Reading the interface between a minibinder and a carrier domain

The binder covers a largely helical surface of its target, a carrier domain-containing protein from Actinomycetes. Leucine, isoleucine and valine side chains form a nonpolar patch there, accompanied by a serine, several acidic residues and an arginine.

Target sequence: MSELAPGPDVRPVPEAGPVPEPDLRPRIRAALGGLLGTELDPAADALPLGGVHAGYDSLAVIDSVGEIERAFDVSIDLVDDDLRTTFASVAAIETLVRRKLADQAVLGTGF

The starting design, an 81-residue minibinder: SNGWLLEFIKTVKNPKLKEIFSAAFFKVLEEYGDRLSPQEFLERFVEAALILVLASKLPRKEFEEFREELHKIKAEHIARN

Modelled complex:
Amino acid sequence: MSELAPGPDVRPVPEAGPVPEPDLRPRIRAALGGLLGTELDPAADALPLGGVHAGYDSLAVIDSVGEIERAFDVSIDLVDDDLRTTFASVAAIETLVRRKLADQAVLGTGF
Amino acid sequence: SNGWLLEFIKTVKNPKLKEIFSAAFFKVLEEYGDRLSPQEFLERFVEAALILVLASKLPRKEFEEFREELHKIKAEHIARN
């Protein structure tokens, strides 16, 4: 028993711990794709979104912050996170989200 | 023309946002004059405004107001084209 859900590891998974999803990119692509009105190609994940999608302008970056915060339940620091870099690509957004989820896990341990 | 945008900016109630939008408007106007299409001017304006709002380190609520005003501006631009 417990082969699919590791039997010895059925103990409470540390949900407050820094256990990010194995691959966040499908969810990131879905959020951005909804905003841009198009499907995002996984092969372009490392490419600049502004270079691949004409609709990914500065306003789209701002809207994407909100979409990512909602999709992953994270809080993005609009001043310190250098949005031009952190929202430049799907891969960059994944890096940011993983960092934010890890930060929240640390803060959440006190509550 | 871009006169409607300047008039829109005058209606912005938040004084920090009005100042940011004004600075962005005149920065683009000074750099490019009337050489930009309406769409190009808007794109440069939004970029300049975003740079300035981030540098101003506004509280999250005021940043959300900034985003809402930009959506209104973009909607008006579309209606005029």
């Amino acid at each position: 028993m417990s082969e699919l859900a590791p039997g010895p590891d059925v103990r409470p998974v540390p949900e407050a711990g820094p256990v990010p999803e194995p691959d966040l990119r499908p969810r990131i692509r879905a959020a951005l794709g909804g905003l841009l009105g198009t499907e995002l190609d996984p092969a372009a994940d490392a490419l600049p979104l502004g270079g691949v999608h004409a609709g990914y302008d500065s306003l789209a970056v701002i809207d994407s912050v909100g979409e990512i915060e909602r999709a992953f339940d994270v809080s993005i620091d609009l001043v310190d996170d250098d949005l031009r870099t952190t929202f430049a690509s799907v891969a960059a957004i994944e890096t940011l989200v993983r960092r934010k989820l890890a930060d929240q896990a640390v803060l959440g341990t006190g509550f | 023309s871009n006169g409607w945008l300047l008039e829109f900016i005058k209606t912005v109630k938040n004084p920090k946002l009005k100042e940011i939008f004004s600075a962005a408007f005149f920065k683009v106007l000074e750099e490019y004059g009337d050489r930009l299409s309406p769409q190009e001017f808007l794109e440069r304006f939004v970029e300049a405004a975003l740079i300035l709002v981030l540098a101003s380190k506004l509280p999250r609520k005021e940043f959300e107001e900034f985003r809402e005003e930009l959506h209104k501006i973009k909607a008006e631009h579309i209606a005029r084209n």

The binder meets this surface with its third and fourth helices and the loop between them. Helix 3 lies by target S58 and R84, while helix 4 runs past target L59, I62, D63 and E69. All structures and binding effects here are predictions, as none of these binders has been made or assayed. Each mutant is built from, and compared with, the best design so far, called the reference.

1. E47D shortens a glutamate on binder helix 3 that forms a salt bridge with target R84. The mutant is predicted to bind better and becomes the reference. D47 gives up the bridge for a hydrogen bond to target S58, and binder K57 loses contact with target V79. The shorter side chain may place its carboxylate well for the serine, with less flexibility to lose on binding.

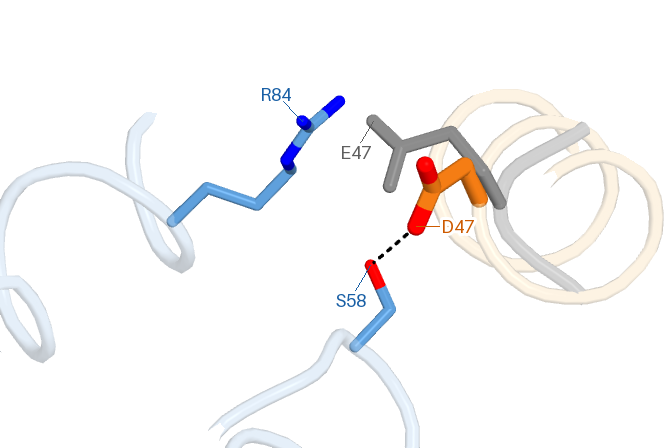
E47D beside target S58 and R84, with the old side chain in gray, the new one in orange and target residues in blue. These views use one predicted model apiece and draw its polar contacts as dashes; the discussion ignores those that don't recur across predictions.

2. R60E reverses the charge of a helix 4 arginine that pairs with target E69 and rests against target L78. By the model, this mutant is far less likely to bind, and it is set aside. No reliable placement emerges for it. A plausible cause is that two acids now face each other where opposite charges used to attract.

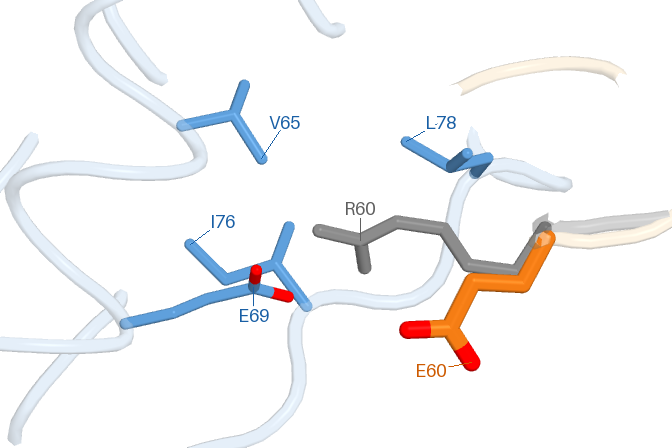
R60E laid onto the reference pose, near target V65, E69, I76 and L78.

3. L54F puts an aromatic ring in place of a helix 3 leucine that touches target L83. The modelled interaction gets weaker, so the leucine stays. F54 lies against target L78 instead, while binder V46, R60 and F66 lose their packing against target S58, L78 and I62, respectively. Such scattered losses suggest that the larger ring shifts the way both helices sit.

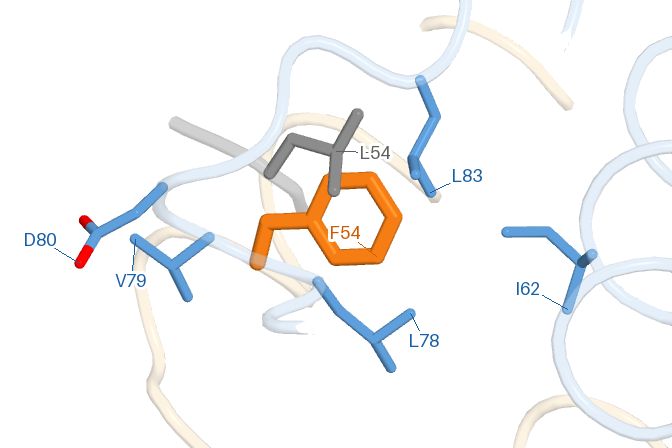
L54F among target I62, L78, V79, D80 and L83.

4. D47S replaces the aspartate that hydrogen-bonds to target S58 with a small, neutral residue. The mutation is predicted to diminish binding, and D47 is kept. S47 only grazes that serine, although binder K57 regains target V79. Serine can form hydrogen bonds too, but it probably lacks the reach or charge that suits this spot.

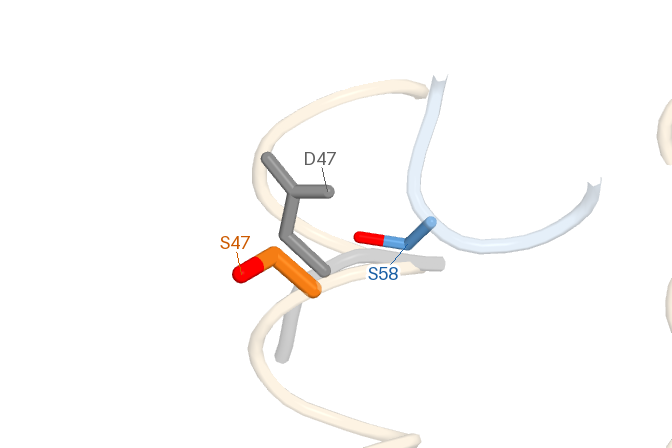
D47S next to target S58.

5. H71Q changes a helix 4 histidine that lies against target L59 and D63 and hydrogen-bonds to the latter. This is predicted to destabilize the complex greatly, and the reference stands. The model cannot settle on a bound arrangement. Glutamine retains a hydrogen-bond donor, so the loss may reflect the flat, rigid ring, which can pack and aim a bond at once.

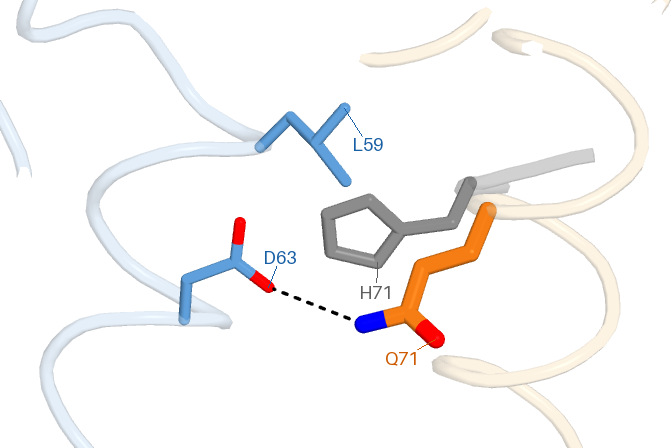
H71Q with target L59 and D63.

6. L50Q introduces an amide on helix 3, where leucine contacts target S58, I62 and R84. The mutant is predicted to bind far worse and is dropped. Its position on the target is uncertain. Burying an amide beside an isoleucine would likely strip away water without supplying replacement hydrogen bonds.

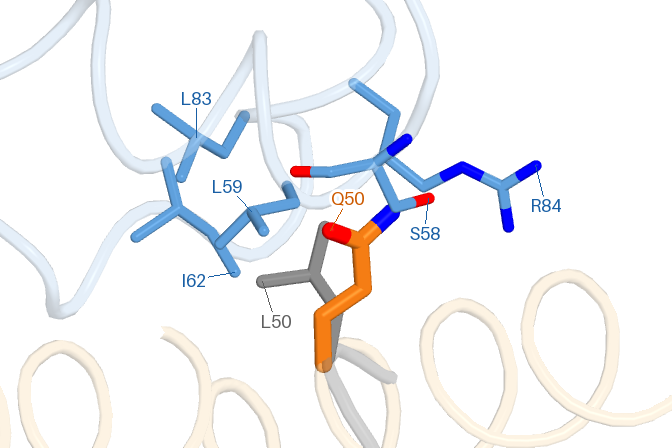
L50Q superimposed on the reference pose, with target S58, L59, I62, L83 and R84.

7. F63I exchanges a helix 4 phenylalanine spanning target I62 and L78 for a smaller, branched residue. The model makes this mutant less likely to bind, so F63 remains. Binder I63 reaches only L78 of that pair. Elsewhere, binder L54 moves from target L83 to L78, binder K57 gains target V79, and binder V46 leaves target S58. Isoleucine seems too short to cover the same nonpolar area.

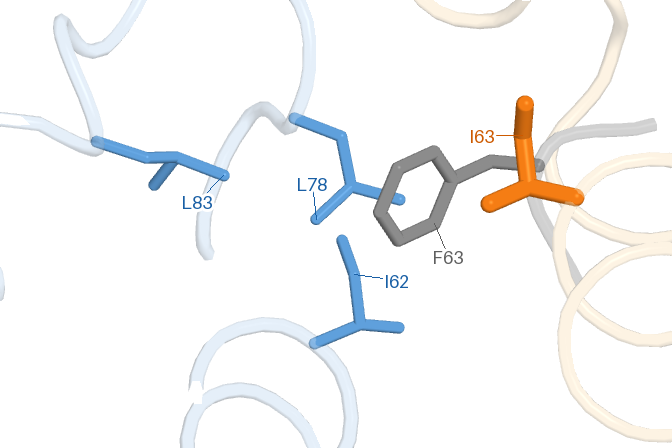
F63I facing target I62, L78 and L83.

8. F66I makes the same substitution one turn along helix 4, where the ring rests on target I62. Predicted binding diminishes, and the mutation is not kept. I66 has no lasting contact with the target; binder L54 again trades target L83 for L78, and binder V46 loses target S58. The ring's length is probably what lets this position reach across the interface.

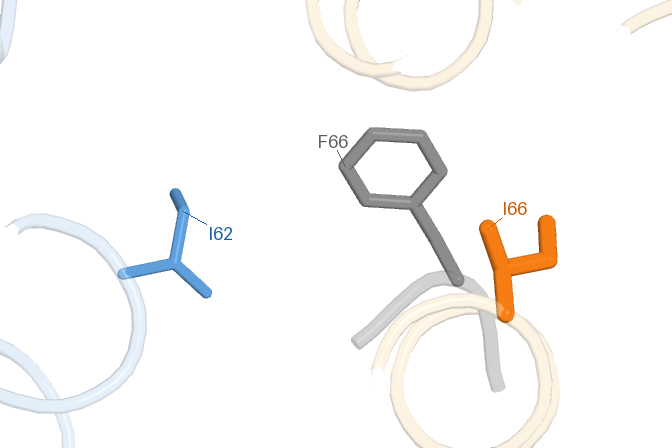
F66I alongside target I62.

9. F63M substitutes a flexible nonpolar chain for the ring that covers target I62 and L78. The modelled interaction gets much weaker, leaving the reference unchanged. There is no dependable bound structure, so contacts cannot explain why methionine fares worse than isoleucine. Together, the two mutants suggest that the ring's shape matters as well as its hydrophobicity.

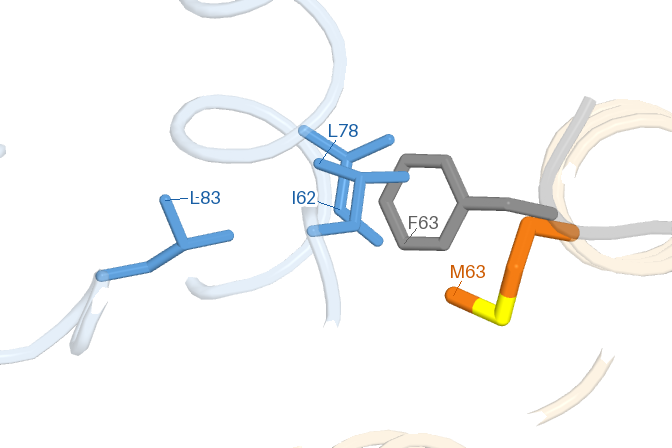
F63M near target I62, L78 and L83.

10. R67V puts a short nonpolar residue on helix 4, where arginine leans on target I62 and forms a salt bridge with target D63. The mutation is predicted to diminish binding sharply and is discarded. The model gives no trustworthy placement. Valine presumably sacrifices both the arginine's charged tip and the reach of its long stem.

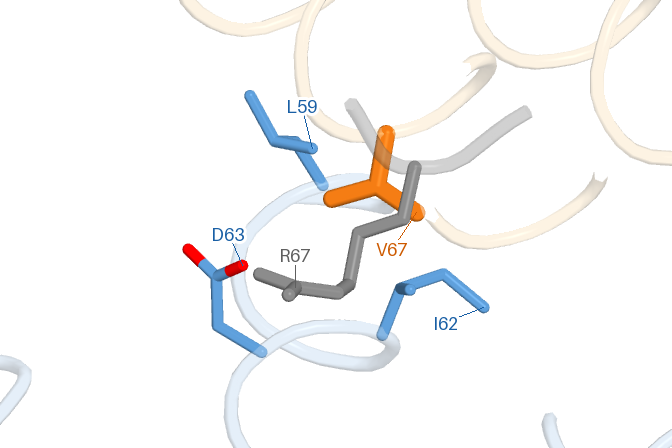
R67V with target L59, I62 and D63.

11. I51Y enlarges a helix 3 residue that only brushes target R84. The mutant is predicted to bind about as well as the reference, which is retained. Y51 finds no consistent partner, though binder K57 picks up target V79. Apparently one side chain that contributes little has replaced another.

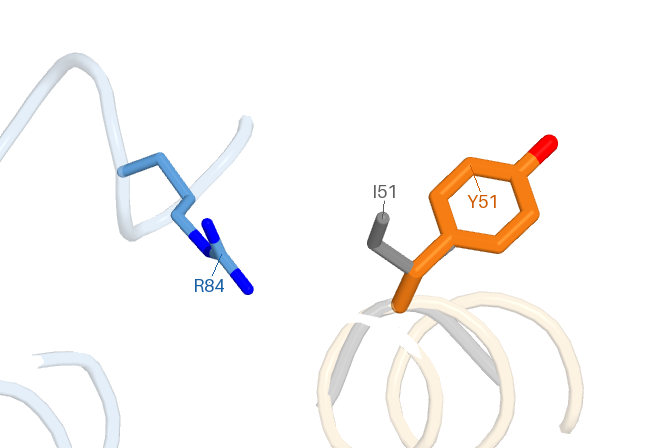
I51Y beside target R84.

12. R67E places an acid where the binder's arginine contacts target I62 and pairs with target D63. It is predicted to destabilize the complex severely, so R67 stays. The new contacts cannot be assigned with confidence, but a lost salt bridge, compounded by repulsion from the target aspartate, is a likely explanation.

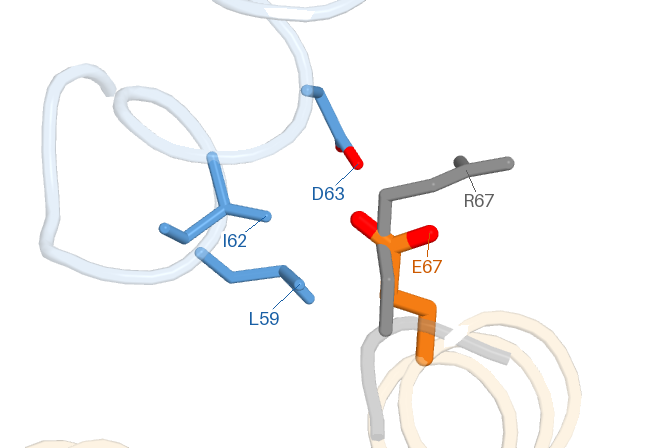
R67E opposite target L59, I62 and D63.

13. R67I replaces that same arginine, the partner of target I62 and D63, with isoleucine. This mutant is predicted to bind worse and is not carried forward. I67 nestles against target L59 and I62 with no salt bridge, while binder V46, L54 and R60 lose their packing with target S58, L83 and L78, respectively. The setback is smaller than with valine or glutamate, perhaps because nonpolar contact partly makes up for the missing charge pair.

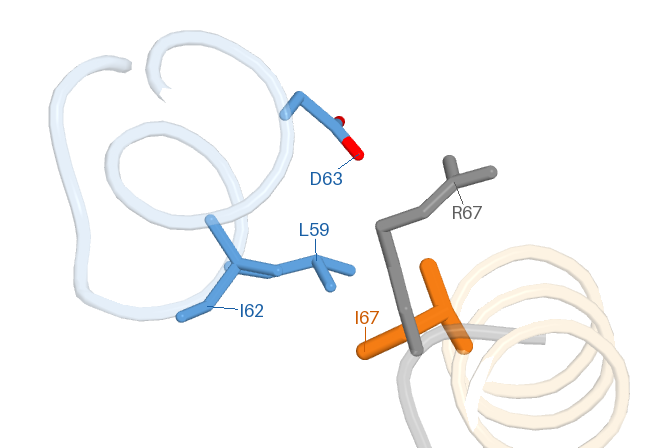
R67I amid target L59, I62 and D63.

14. H71K offers a positively charged chain in place of the histidine that touches target L59 and hydrogen-bonds to target D63. By the model, binding becomes much less likely, and the histidine is retained. No well-defined complex results. Although lysine complements an aspartate in charge, this result and H71Q both point to a need for the ring's geometry.

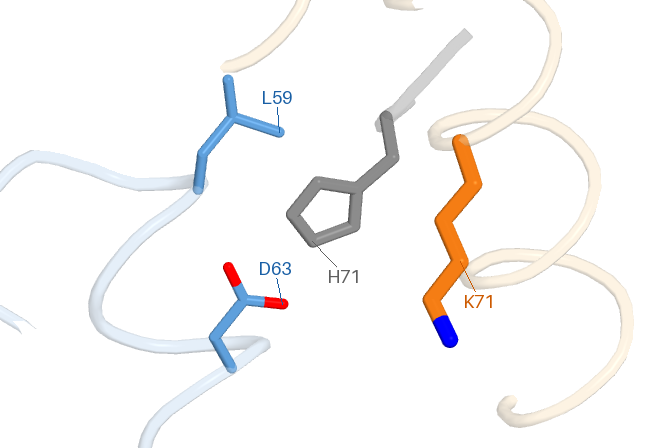
H71K next to target L59 and D63.

15. L50K brings a positive charge to the position where leucine fits against target S58, I62 and R84. The modelled interaction weakens greatly, and L50 stays. The binder's placement is unresolved. As with glutamine, burying a polar group is probably costly, and the nearby target arginine may add repulsion.

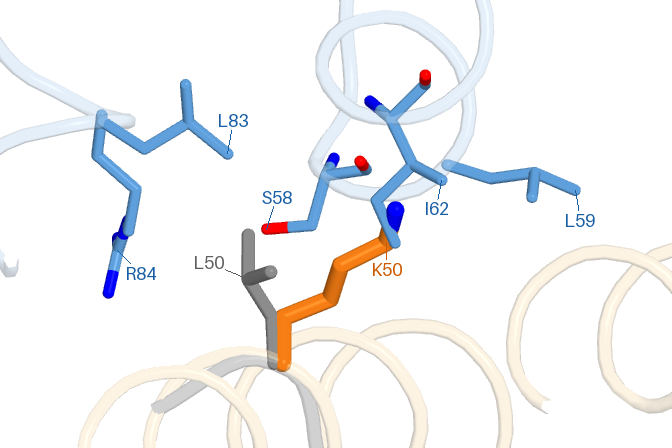
L50K overlaid on the reference pose, among target S58, L59, I62, L83 and R84.

16. I51D puts an acid in place of the isoleucine that skims target R84. The mutation is predicted to boost binding greatly, and it joins E47D in the new reference. D51 forms a salt bridge with that arginine, binder D47 adds a backbone hydrogen bond to it, and binder K57 touches target V79 again. Since I51Y also restores that loop contact without benefit, the interactions with target R84 are the likelier source of the gain.

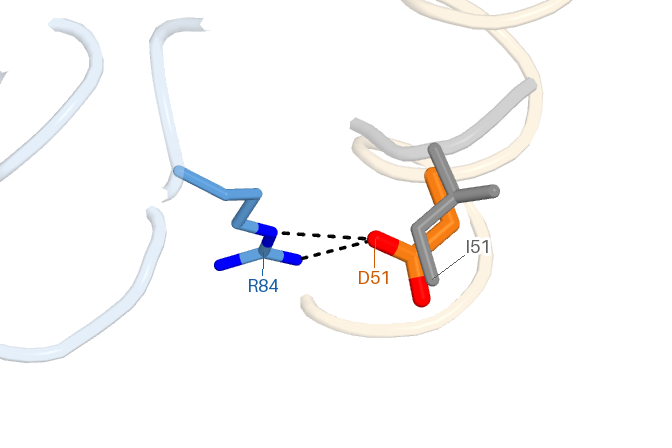
I51D beside target R84.

17. V46L lengthens a helix 3 valine that sits against target S58 and L59. This is predicted to stabilize the complex, and the mutant becomes the reference. L46 contacts target D57 instead, and binder K74 recovers the salt bridge to that aspartate seen in the starting design. The longer side chain may seat this end of the interface in a way that favors the charge pair.

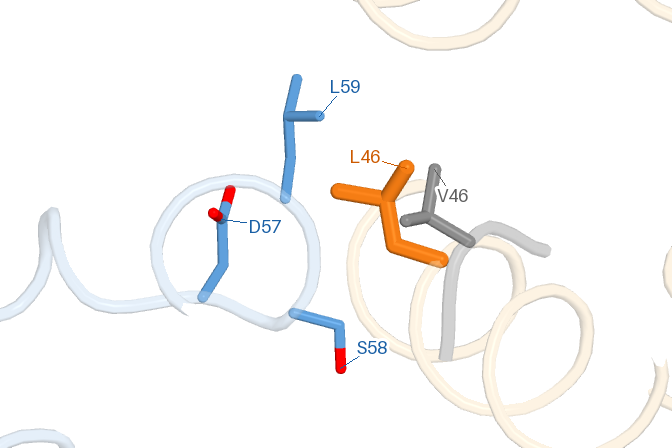
V46L with target D57, S58 and L59.

The best design overall carries V46L, E47D and I51D, all on helix 3. It is predicted to bind far better than the starting design, and its interface is modelled with confidence.

Final sequence: SNGWLLEFIKTVKNPKLKEIFSAAFFKVLEEYGDRLSPQEFLERFLDAALDLVLASKLPRKEFEEFREELHKIKAEHIARN

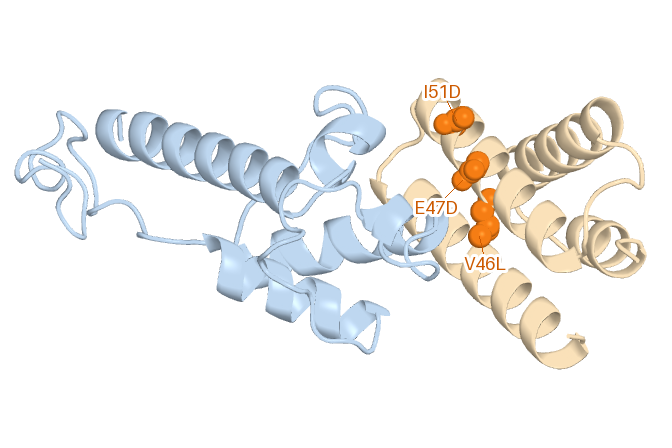
The whole final complex, with the target in pale blue, the binder in pale orange and the side chains that differ from the start as orange spheres.

Against this target, the predictions favor a closely fitted nonpolar center. Binder L50, F63 and F66 gather around target I62, with F63 also covering target L78. Leucine is preferred at binder position 50 over glutamine or lysine, and phenylalanine at 63 and 66 over the nonaromatic replacements tried. Extra bulk depends on location: leucine is favored over valine at binder position 46, but also over the larger phenylalanine at 54.

Around that center, the predictions favor polar partners matched in both charge and shape. On helix 3, these are aspartates at 47 for target S58 and at 51 for target R84. On helix 4, they are arginines at 60 and 67 for target E69 and D63, and histidine at 71 for target D63 and L59. Binder L70 and K74 add contacts with target L59 and D57, though no mutant probes their worth. The changes to avoid, by the model, are polar groups in the center, acids facing the target's acids, and replacements that keep a residue's general chemistry while giving up its ring.